The target was the phosphotyrosine protein phosphatase I domain-containing protein from the Microgenomates group.

Target sequence: MRMESGHEAEDFRKKSVLAVCWAGTDRSQYIAEELNRRNYFATSAGVLKNNNHAVSNYVTPADLSNVGIVVFASIHERNVFCKDEKLKAIVKKNGIEVRVLNITESDKDRAHNYGKVEELKAEISKQLDCIGLKDLTNQ

Starting minibinder: MKEEKELLELLDKIVDEIIEKIVKEGFDEKDVEKMLEENLTGIVTFGARLLDYYKKGKISEKEFEELVEFIIERMSRQIKRQIRREKAKEEQ

Folding the sequences together gives this model.
């Protein structure tokens, strides 16, 4: 059976990732940066809808367009995300894979306060391996 | 090489369209260029793979154009978010 070109485009989209943390400004950006180094196409967003003094990086249905994987920085962000029935329905409808790390806001705060952001990034890299988002460069 | 030239031409087009799109919305071009540099790894990686798939016939011209637009739209959203965040930090 000859494979259709649409199948290859679908495979391509499945390596598109949305990383999500609370505000969408630190943990998810670090996650997306590492995934891009691993040859995914990754961007970041947050679950905080109302930010009085900064422009919201809040996740929208548009952020889930052509995304094959959503990576949450921690279970807390996944739980908040799943309370939005519209976003939850899109994930289900589009067959978007969900992965969850254990990189908490407290982990980020400590890393920033003690100048240990590189150790935080190394932990992110380790956890991405553990959840099966391995470096695609070697494939 | 010819293949490297084609990739650079695609990347220049993507970058130029991202800059144009965001500047039309009233952002300062230097802010856009700064944030683009910080996101360039993702654009290059995805663009190179996209061009490779297209040249090997794995995706159609229509699919290629749609995925290029996808990169532009998604990166434009990301860069605008980053600029707004940086401006908020400077006001503190």
């Amino acid at each position: 059976m000859r494979m259709e070109s649409g199948h290859e485009a679908e495979d391509f989209r499945k390596k598109s990732v949305l990383a999500v943390c609370w505000a969408g400004t630190d943990r998810s950006q670090y996650i997306a940066e590492e995934l891009n180094r691993r040859n995914y196409f990754a961007t970041s967003a947050g679950v905080l809808k109302n930010n009085n003094h900064a422009v919201s990086n809040y996740v929208t249905p548009a952020d889930l367009s052509n995304v094959g994987i959503v990576v949450f920085a921690s279970i807390h962000e996944r739980n908040v995300f799943c309370k939005d029935e519209k976003l939850k329905a899109i994930v289900k409808k589009n067959g978007i894979e969900v992965r969850v790390l254990n990189i908490t806001e407290s982990d980020k705060d400590r890393a920033h306060n003690y100048g240990k952001v590189e150790e935080l990034k190394a932990e992110i890299s380790k956890q991405l391996d553990c959840i099966g988002l391995k470096d695609l460069t070697n494939q | 090489m010819k293949e490297e030239k084609e990739l650079l031409e695609l990347l220049d087009k993507i970058v130029d369209e991202i800059i144009e799109k965001i500047v039309k919305e009233g952002f300062d071009e230097k802010d856009v260029e700064k944030m683009l540099e910080e996101n360039l790894t993702g654009i290059v990686t995805f663009g190179a793979r996209l061009l490779d798939y297209y040249k090997k016939g794995k995706i159609s011209e229509k699919e290629f154009e749609e995925l290029v637009e996808f990169i532009i739209e998604r990166m434009s959203r990301q860069i605008k978010r980053q600029i707004r965040r940086e401006k908020a930090k400077e006001e503190q």

All structures and changes in binding described here were computed, not measured.

## Round 1: R74F

The binder carrying R74F underperformed the starting design in predicted binding. From helix 3, R74 had hydrogen-bonded to the target's S16, T43 and V17 backbone while lying against F41 and T43. Phenylalanine cannot make those bonds, a plausible cause, though the variant could not be placed reliably on the target.

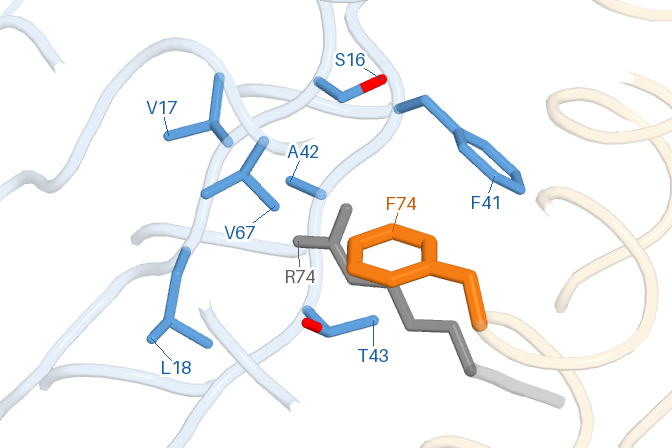
R74F, with the old side chain gray, the new one orange, and target residues including S16, V17, F41 and T43 blue. In every panel, a dashed line is a polar contact in that particular model; the description keeps to bonds found in a majority of the models.

## Round 2: I43L

I43L left predicted binding basically where it was. Neither side chain at this helix 2 position made a lasting contact with the target, and the starting design remained the incumbent.

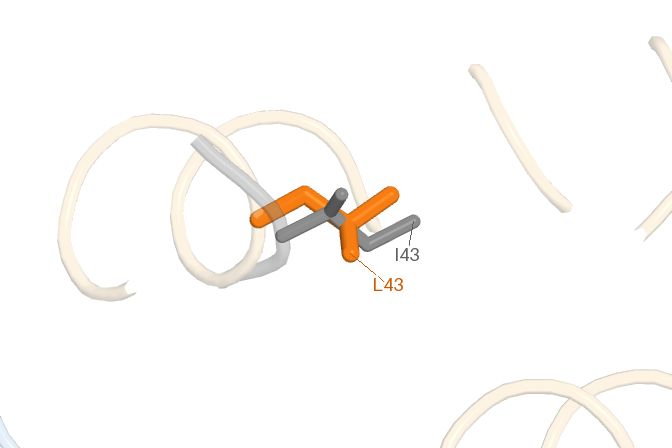
I43L, with no target residue near enough to draw.

## Round 3: E69Q+R85H

After E69Q+R85H, the binder was predicted to hold on about as tightly as the incumbent. On helix 3, position 69 had no steady partner either way. H85 kept arginine's contact with target T25 and added A54, to no evident benefit. Neither edit was kept.

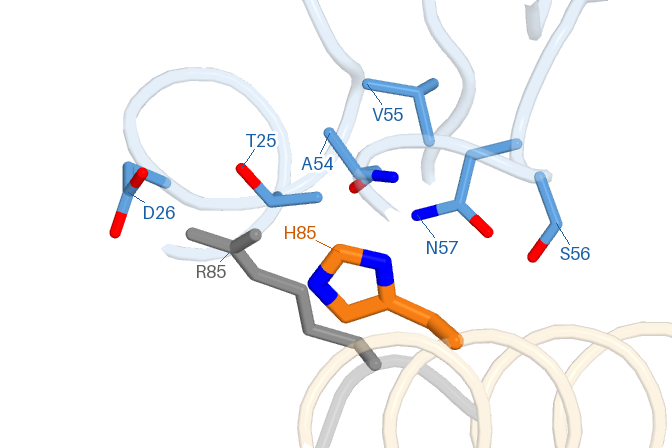
R85H beside target T25 and A54.

## Round 4: L50V

L50V was likely a wash, by the prediction, and was set aside. The shorter valine still reached target F12 from helix 2, although binder I71 lost touch with target F41.

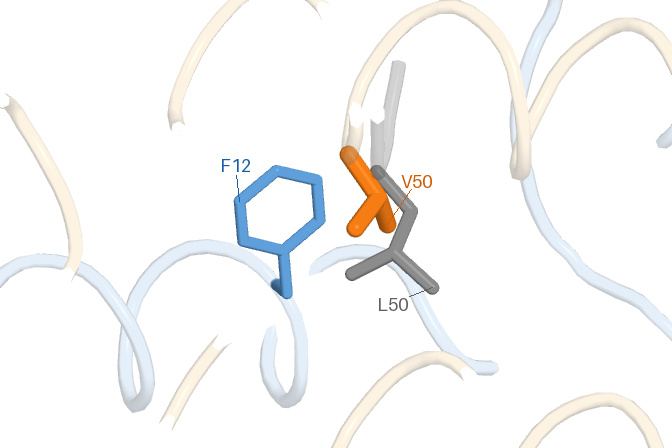
L50V beside target F12.

## Round 5: Y53F+E63M+R84L+R85Y

With Y53F+E63M+R84L+R85Y, the modelled binder held the target less firmly. In the incumbent, Y53 on helix 2 rested against target F12. On helix 3, R84 and R85 met target V55 and T25, while E63 only grazed the surface. The variant had no trustworthy bound arrangement, so contacts cannot say which edit hurt.

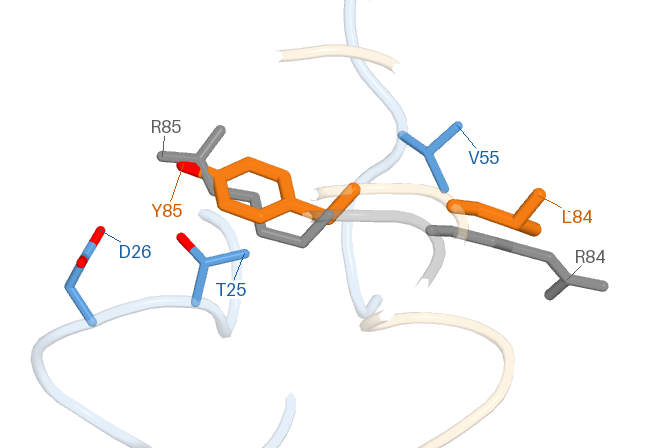
R84L and R85Y near target T25, D26 and V55.

## Round 6: T41L+T45N+I59L+R85H

T41L+T45N+I59L+R85H on the binder put predicted binding above the incumbent's, and all four edits were carried forward. On helix 2, L41 settled against target N36 and R37, which threonine had only brushed, and N45 added a hydrogen bond to the target's N36 backbone while staying against N39. L59, in the loop, and H85 kept their predecessors' partners. The longer reach at 41 and 45 is a tempting explanation, but neither edit was tested alone.

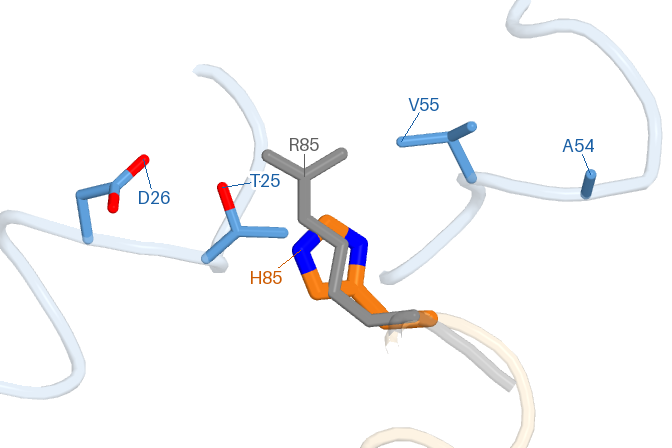
R85H near target T25, D26, A54 and V55.

## Round 7: R74F

Carrying R74F, the binder was computed to fall short of the new incumbent. The ring lay against target F41, A42, T43 and V67, but arginine's hydrogen bonds to S16, V17 and T43 were gone. Nonpolar contact apparently could not compensate for leaving these polar groups on the target's strands without their partner.

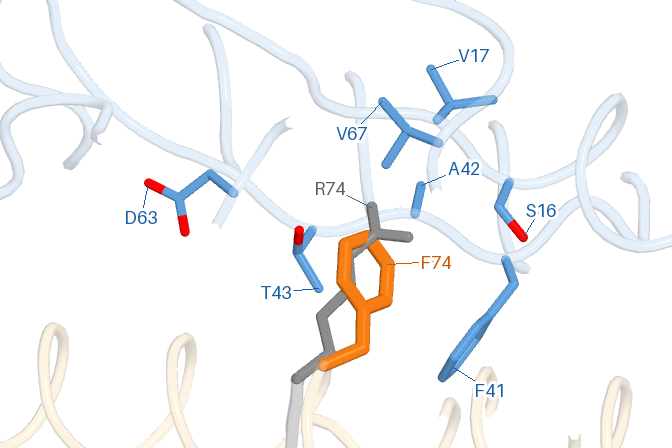
R74F among target S16, V17, F41, A42, T43 and V67.

## Round 8: F70L

F70L pushed predicted binding upward and joined the incumbent. On helix 3, leucine kept the contacts with target F41 and N66 and gave up S16. Nearby, binder E66 gained a salt bridge to target R13, and binder L67 reached target A9. The smaller residue may have let this stretch of helix sit better.

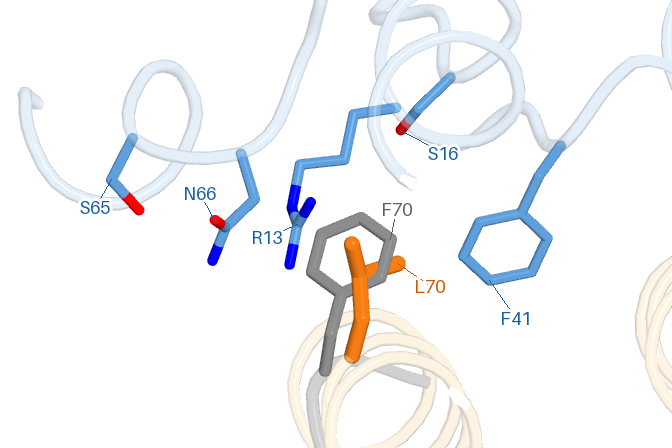
F70L near target R13, S16, F41 and N66.

## Round 9: L41Q+G42Q+N45A+L70F

After L41Q+G42Q+N45A+L70F, the predicted grip was looser than the incumbent's. On helix 2, Q42 made hydrogen bonds to target N36 and the A42 backbone, which glycine had lacked. However, Q41 let go of target R37, and A45 lost the bond to the target's N36 backbone. F70 regained target S16, while the salt bridge from binder E66 disappeared. Together the losses seem to have outweighed the gains.

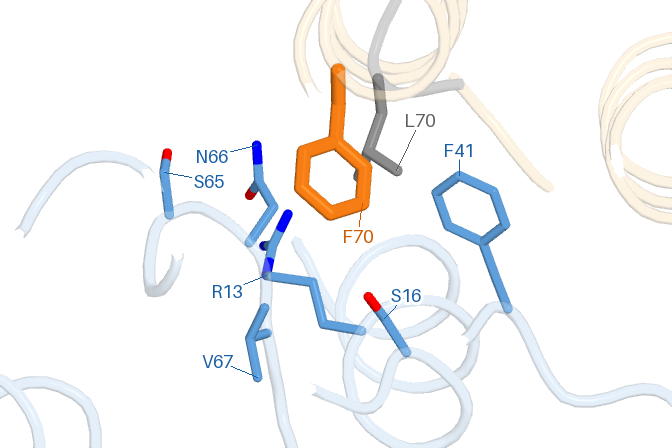
L70F near target S16, F41, S65 and N66.

## Round 10: L50M

L50M was likely an improvement, as computed, and was kept. Like leucine, methionine leaned on target F12, and binder L59 now touched that ring too, while binder L41 met target N36. A long, flexible, sulfur-bearing side chain may fit the aromatic surface better than branched leucine or valine.

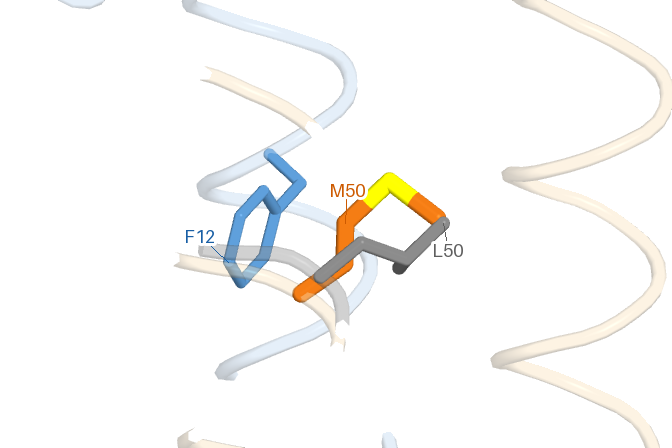
L50M beside target F12.

## Round 11: R49F+L70F

With R49F+L70F, the binder was predicted to hold the target more firmly, and it became the incumbent. On helix 2, R49 had lain against target F12 and N39, whereas F49 covered D11, F12 and K15. Binder Y53 gained a hydrogen bond to target D11, and binder N45 one to the target's Y40 backbone.

A ring could suit both F12 and the aliphatic stem of K15, while removing a positive charge near that lysine. F70 simply kept leucine's partners and reversed an earlier favorable edit, which points toward R49F without isolating it.

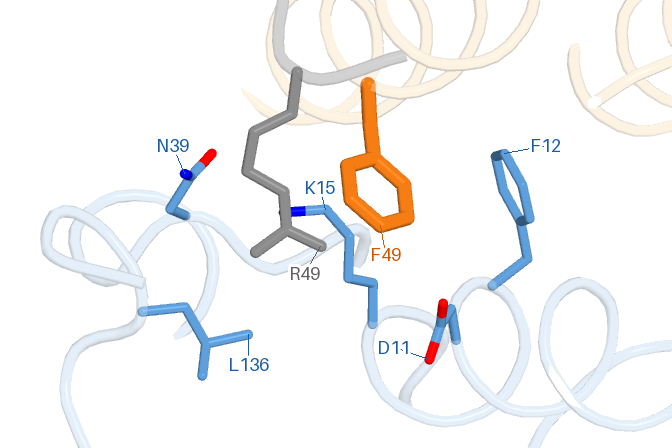
R49F among target D11, F12, K15 and N39.

## Round 12: I43L+M50V

I43L+M50V on the binder left predicted binding far below the incumbent's. V50 no longer held target F12, and L43 lacked even isoleucine's faint contact with target F41. Binder I71 also slipped off F41, and binder R74 lost its bond to that residue's backbone, so the fit around both aromatics seems to have suffered.

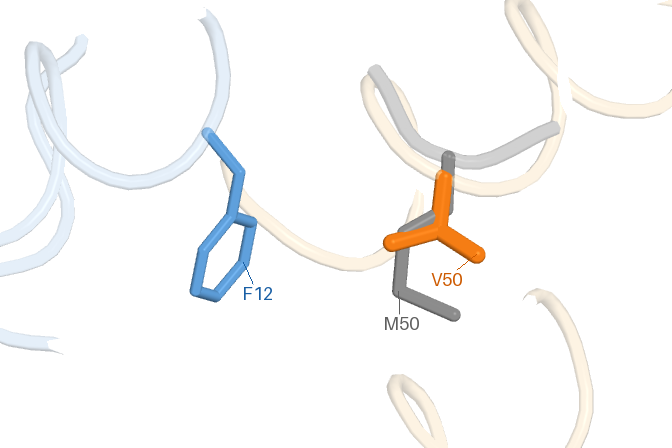
M50V beside target F12.

## Round 13: I43L

The binder carrying I43L alone underperformed the incumbent in the prediction. Both isomers merely skimmed target F41, so direct contacts explain little, though binder F46 lost target K15. An edit that was neutral in round 2 thus had a cost in this setting. The larger drop in round 12 suggests that M50V had added harm of its own.

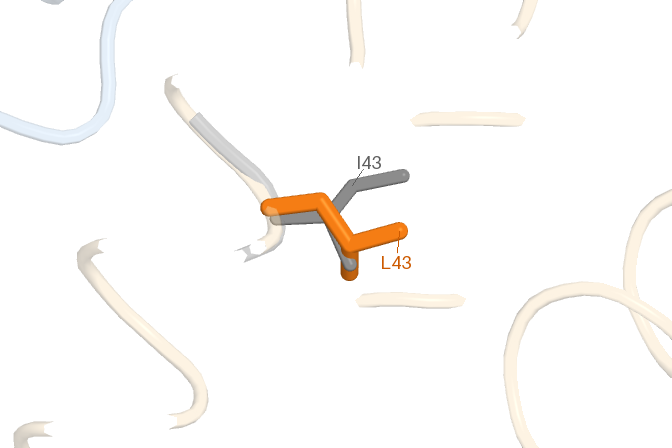
I43L, with no target residue within drawing range.

## Round 14: I43L+R74F

I43L+R74F drove predicted binding steeply downward. L43 remained at the fringe, and F74 again traded arginine's hydrogen bonds for nonpolar contact. Over on helix 2, N45 lost its bonds to the target backbone at N36 and Y40. Each edit had been unfavorable alone, so both probably contributed.

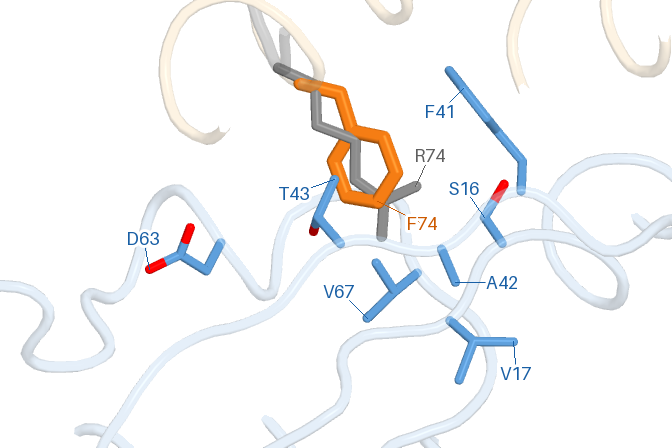
R74F near target S16, F41, A42, T43 and V67.

## Round 15: I71A+R74F+H85Y+K87L

After I71A+R74F+H85Y+K87L, all on helix 3, the binder was expected to hold on more loosely than the incumbent. A71 still touched target F41, Y85 still met target T25, and position 87 had no stable partner before or after. The missing R74 hydrogen bonds are the natural suspect, although the other edits cannot be cleared.

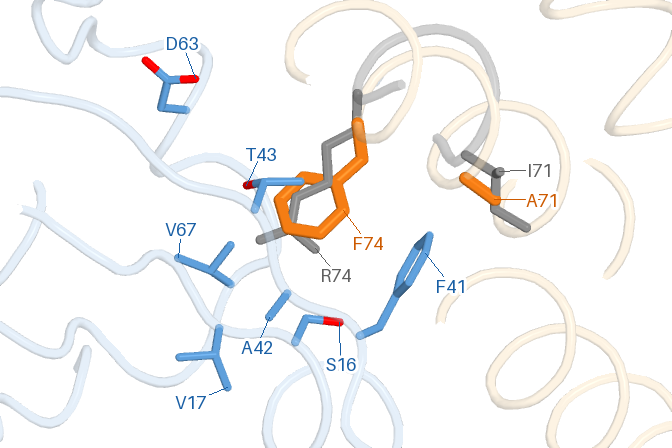
I71A and R74F near target S16, F41, T43 and V67.

## Round 16: R74M

R74M was likely a large setback, going by the prediction. Methionine lay against target F41 and D63 but replaced none of the hydrogen bonds to S16, T43 or the V17 and F41 backbone. Since a flexible chain fell short just as a ring had, this site appears to need arginine's polar head as well as its bulk.

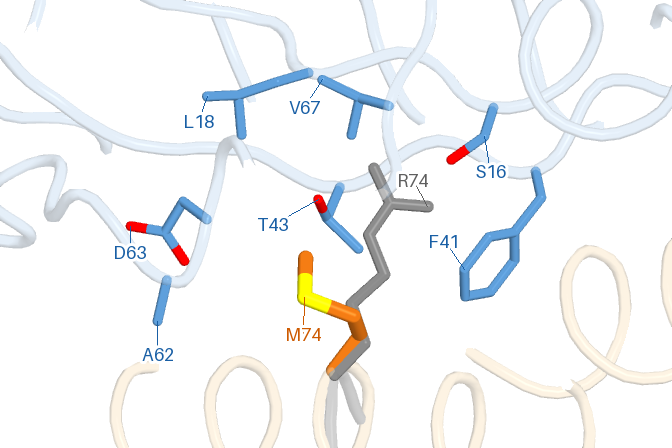
R74M among target S16, F41, T43 and D63.

## Round 17: L41D+M50Q+R77K+Q92V

With L41D+M50Q+R77K+Q92V, the modelled binder held the target far less firmly. D41 kept target N36 but lost R37, and Q50 set a polar amide against target F12. On helix 3, K77 preserved the salt bridge to target D63 but exchanged a hydrogen bond to the A62 backbone for one to T60. The binder's terminal residue lost a glancing contact with target H53. Polar groups at two hydrophobic positions could explain the drop, but no edit was isolated.

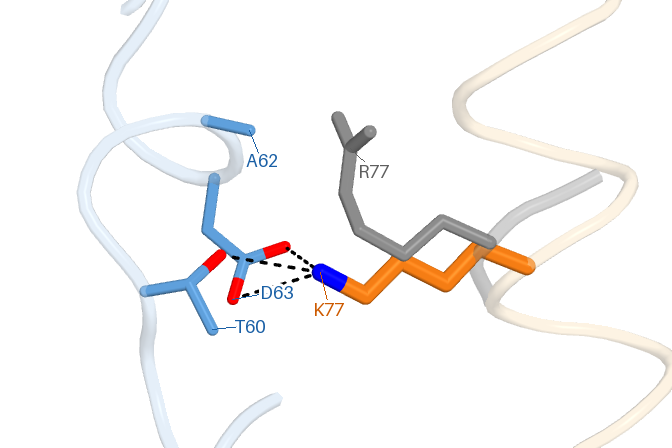
R77K beside target T60, A62 and D63.

## The final design

The best design came from round 11 and carried T41L+T45N+R49F+L50M+I59L+R85H, with position 70 back at phenylalanine. Its predicted binding was far better than the starting design's, and its interface was modelled with confidence.

Final sequence: MKEEKELLELLDKIVDEIIEKIVKEGFDEKDVEKMLEENLLGIVNFGAFMLDYYKKGKLSEKEFEELVEFIIERMSRQIKRQIRHEKAKEEQ

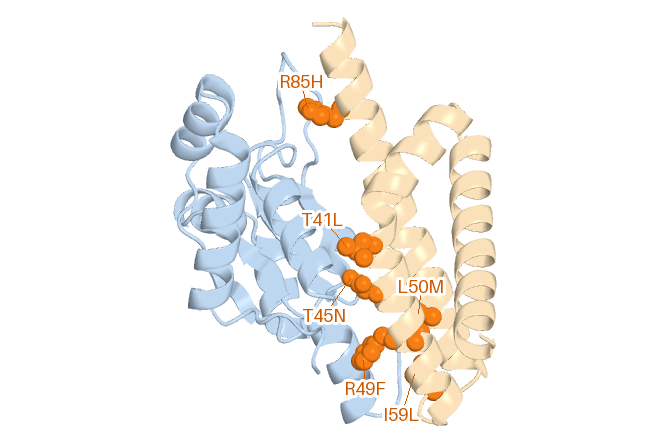
The final complex, with the target pale blue, the binder pale orange and side chains that differ from the start as orange spheres.

## What this target wants

The predictions favor hydrophobic cover for two target aromatics. Binder F46, F49, M50, Y53, L59 and L67 surrounded F12, while binder F46, F70, I71 and M75 gathered around F41. Methionine was the preferred residue tried at 50, and both leucine and phenylalanine served at 70. The favored designs also placed L41 against target N36 and R37, with the amide of binder N45 bonding to the target backbone.

Further along helix 3, the predictions favor polar side chains. The best-supported choice is arginine at 74, donating hydrogen bonds to the target's strands. Beyond it, Q78 bonded to target S44, and binder R77 and R81 paired with target D63.

They argue against hydrophobic replacements for R74 and, less directly, against polar residues at binder positions 41 and 50. Valine at 50 and leucine at 43 are also best avoided: both looked harmless in the starting design but appeared costly once the surrounding interface had changed.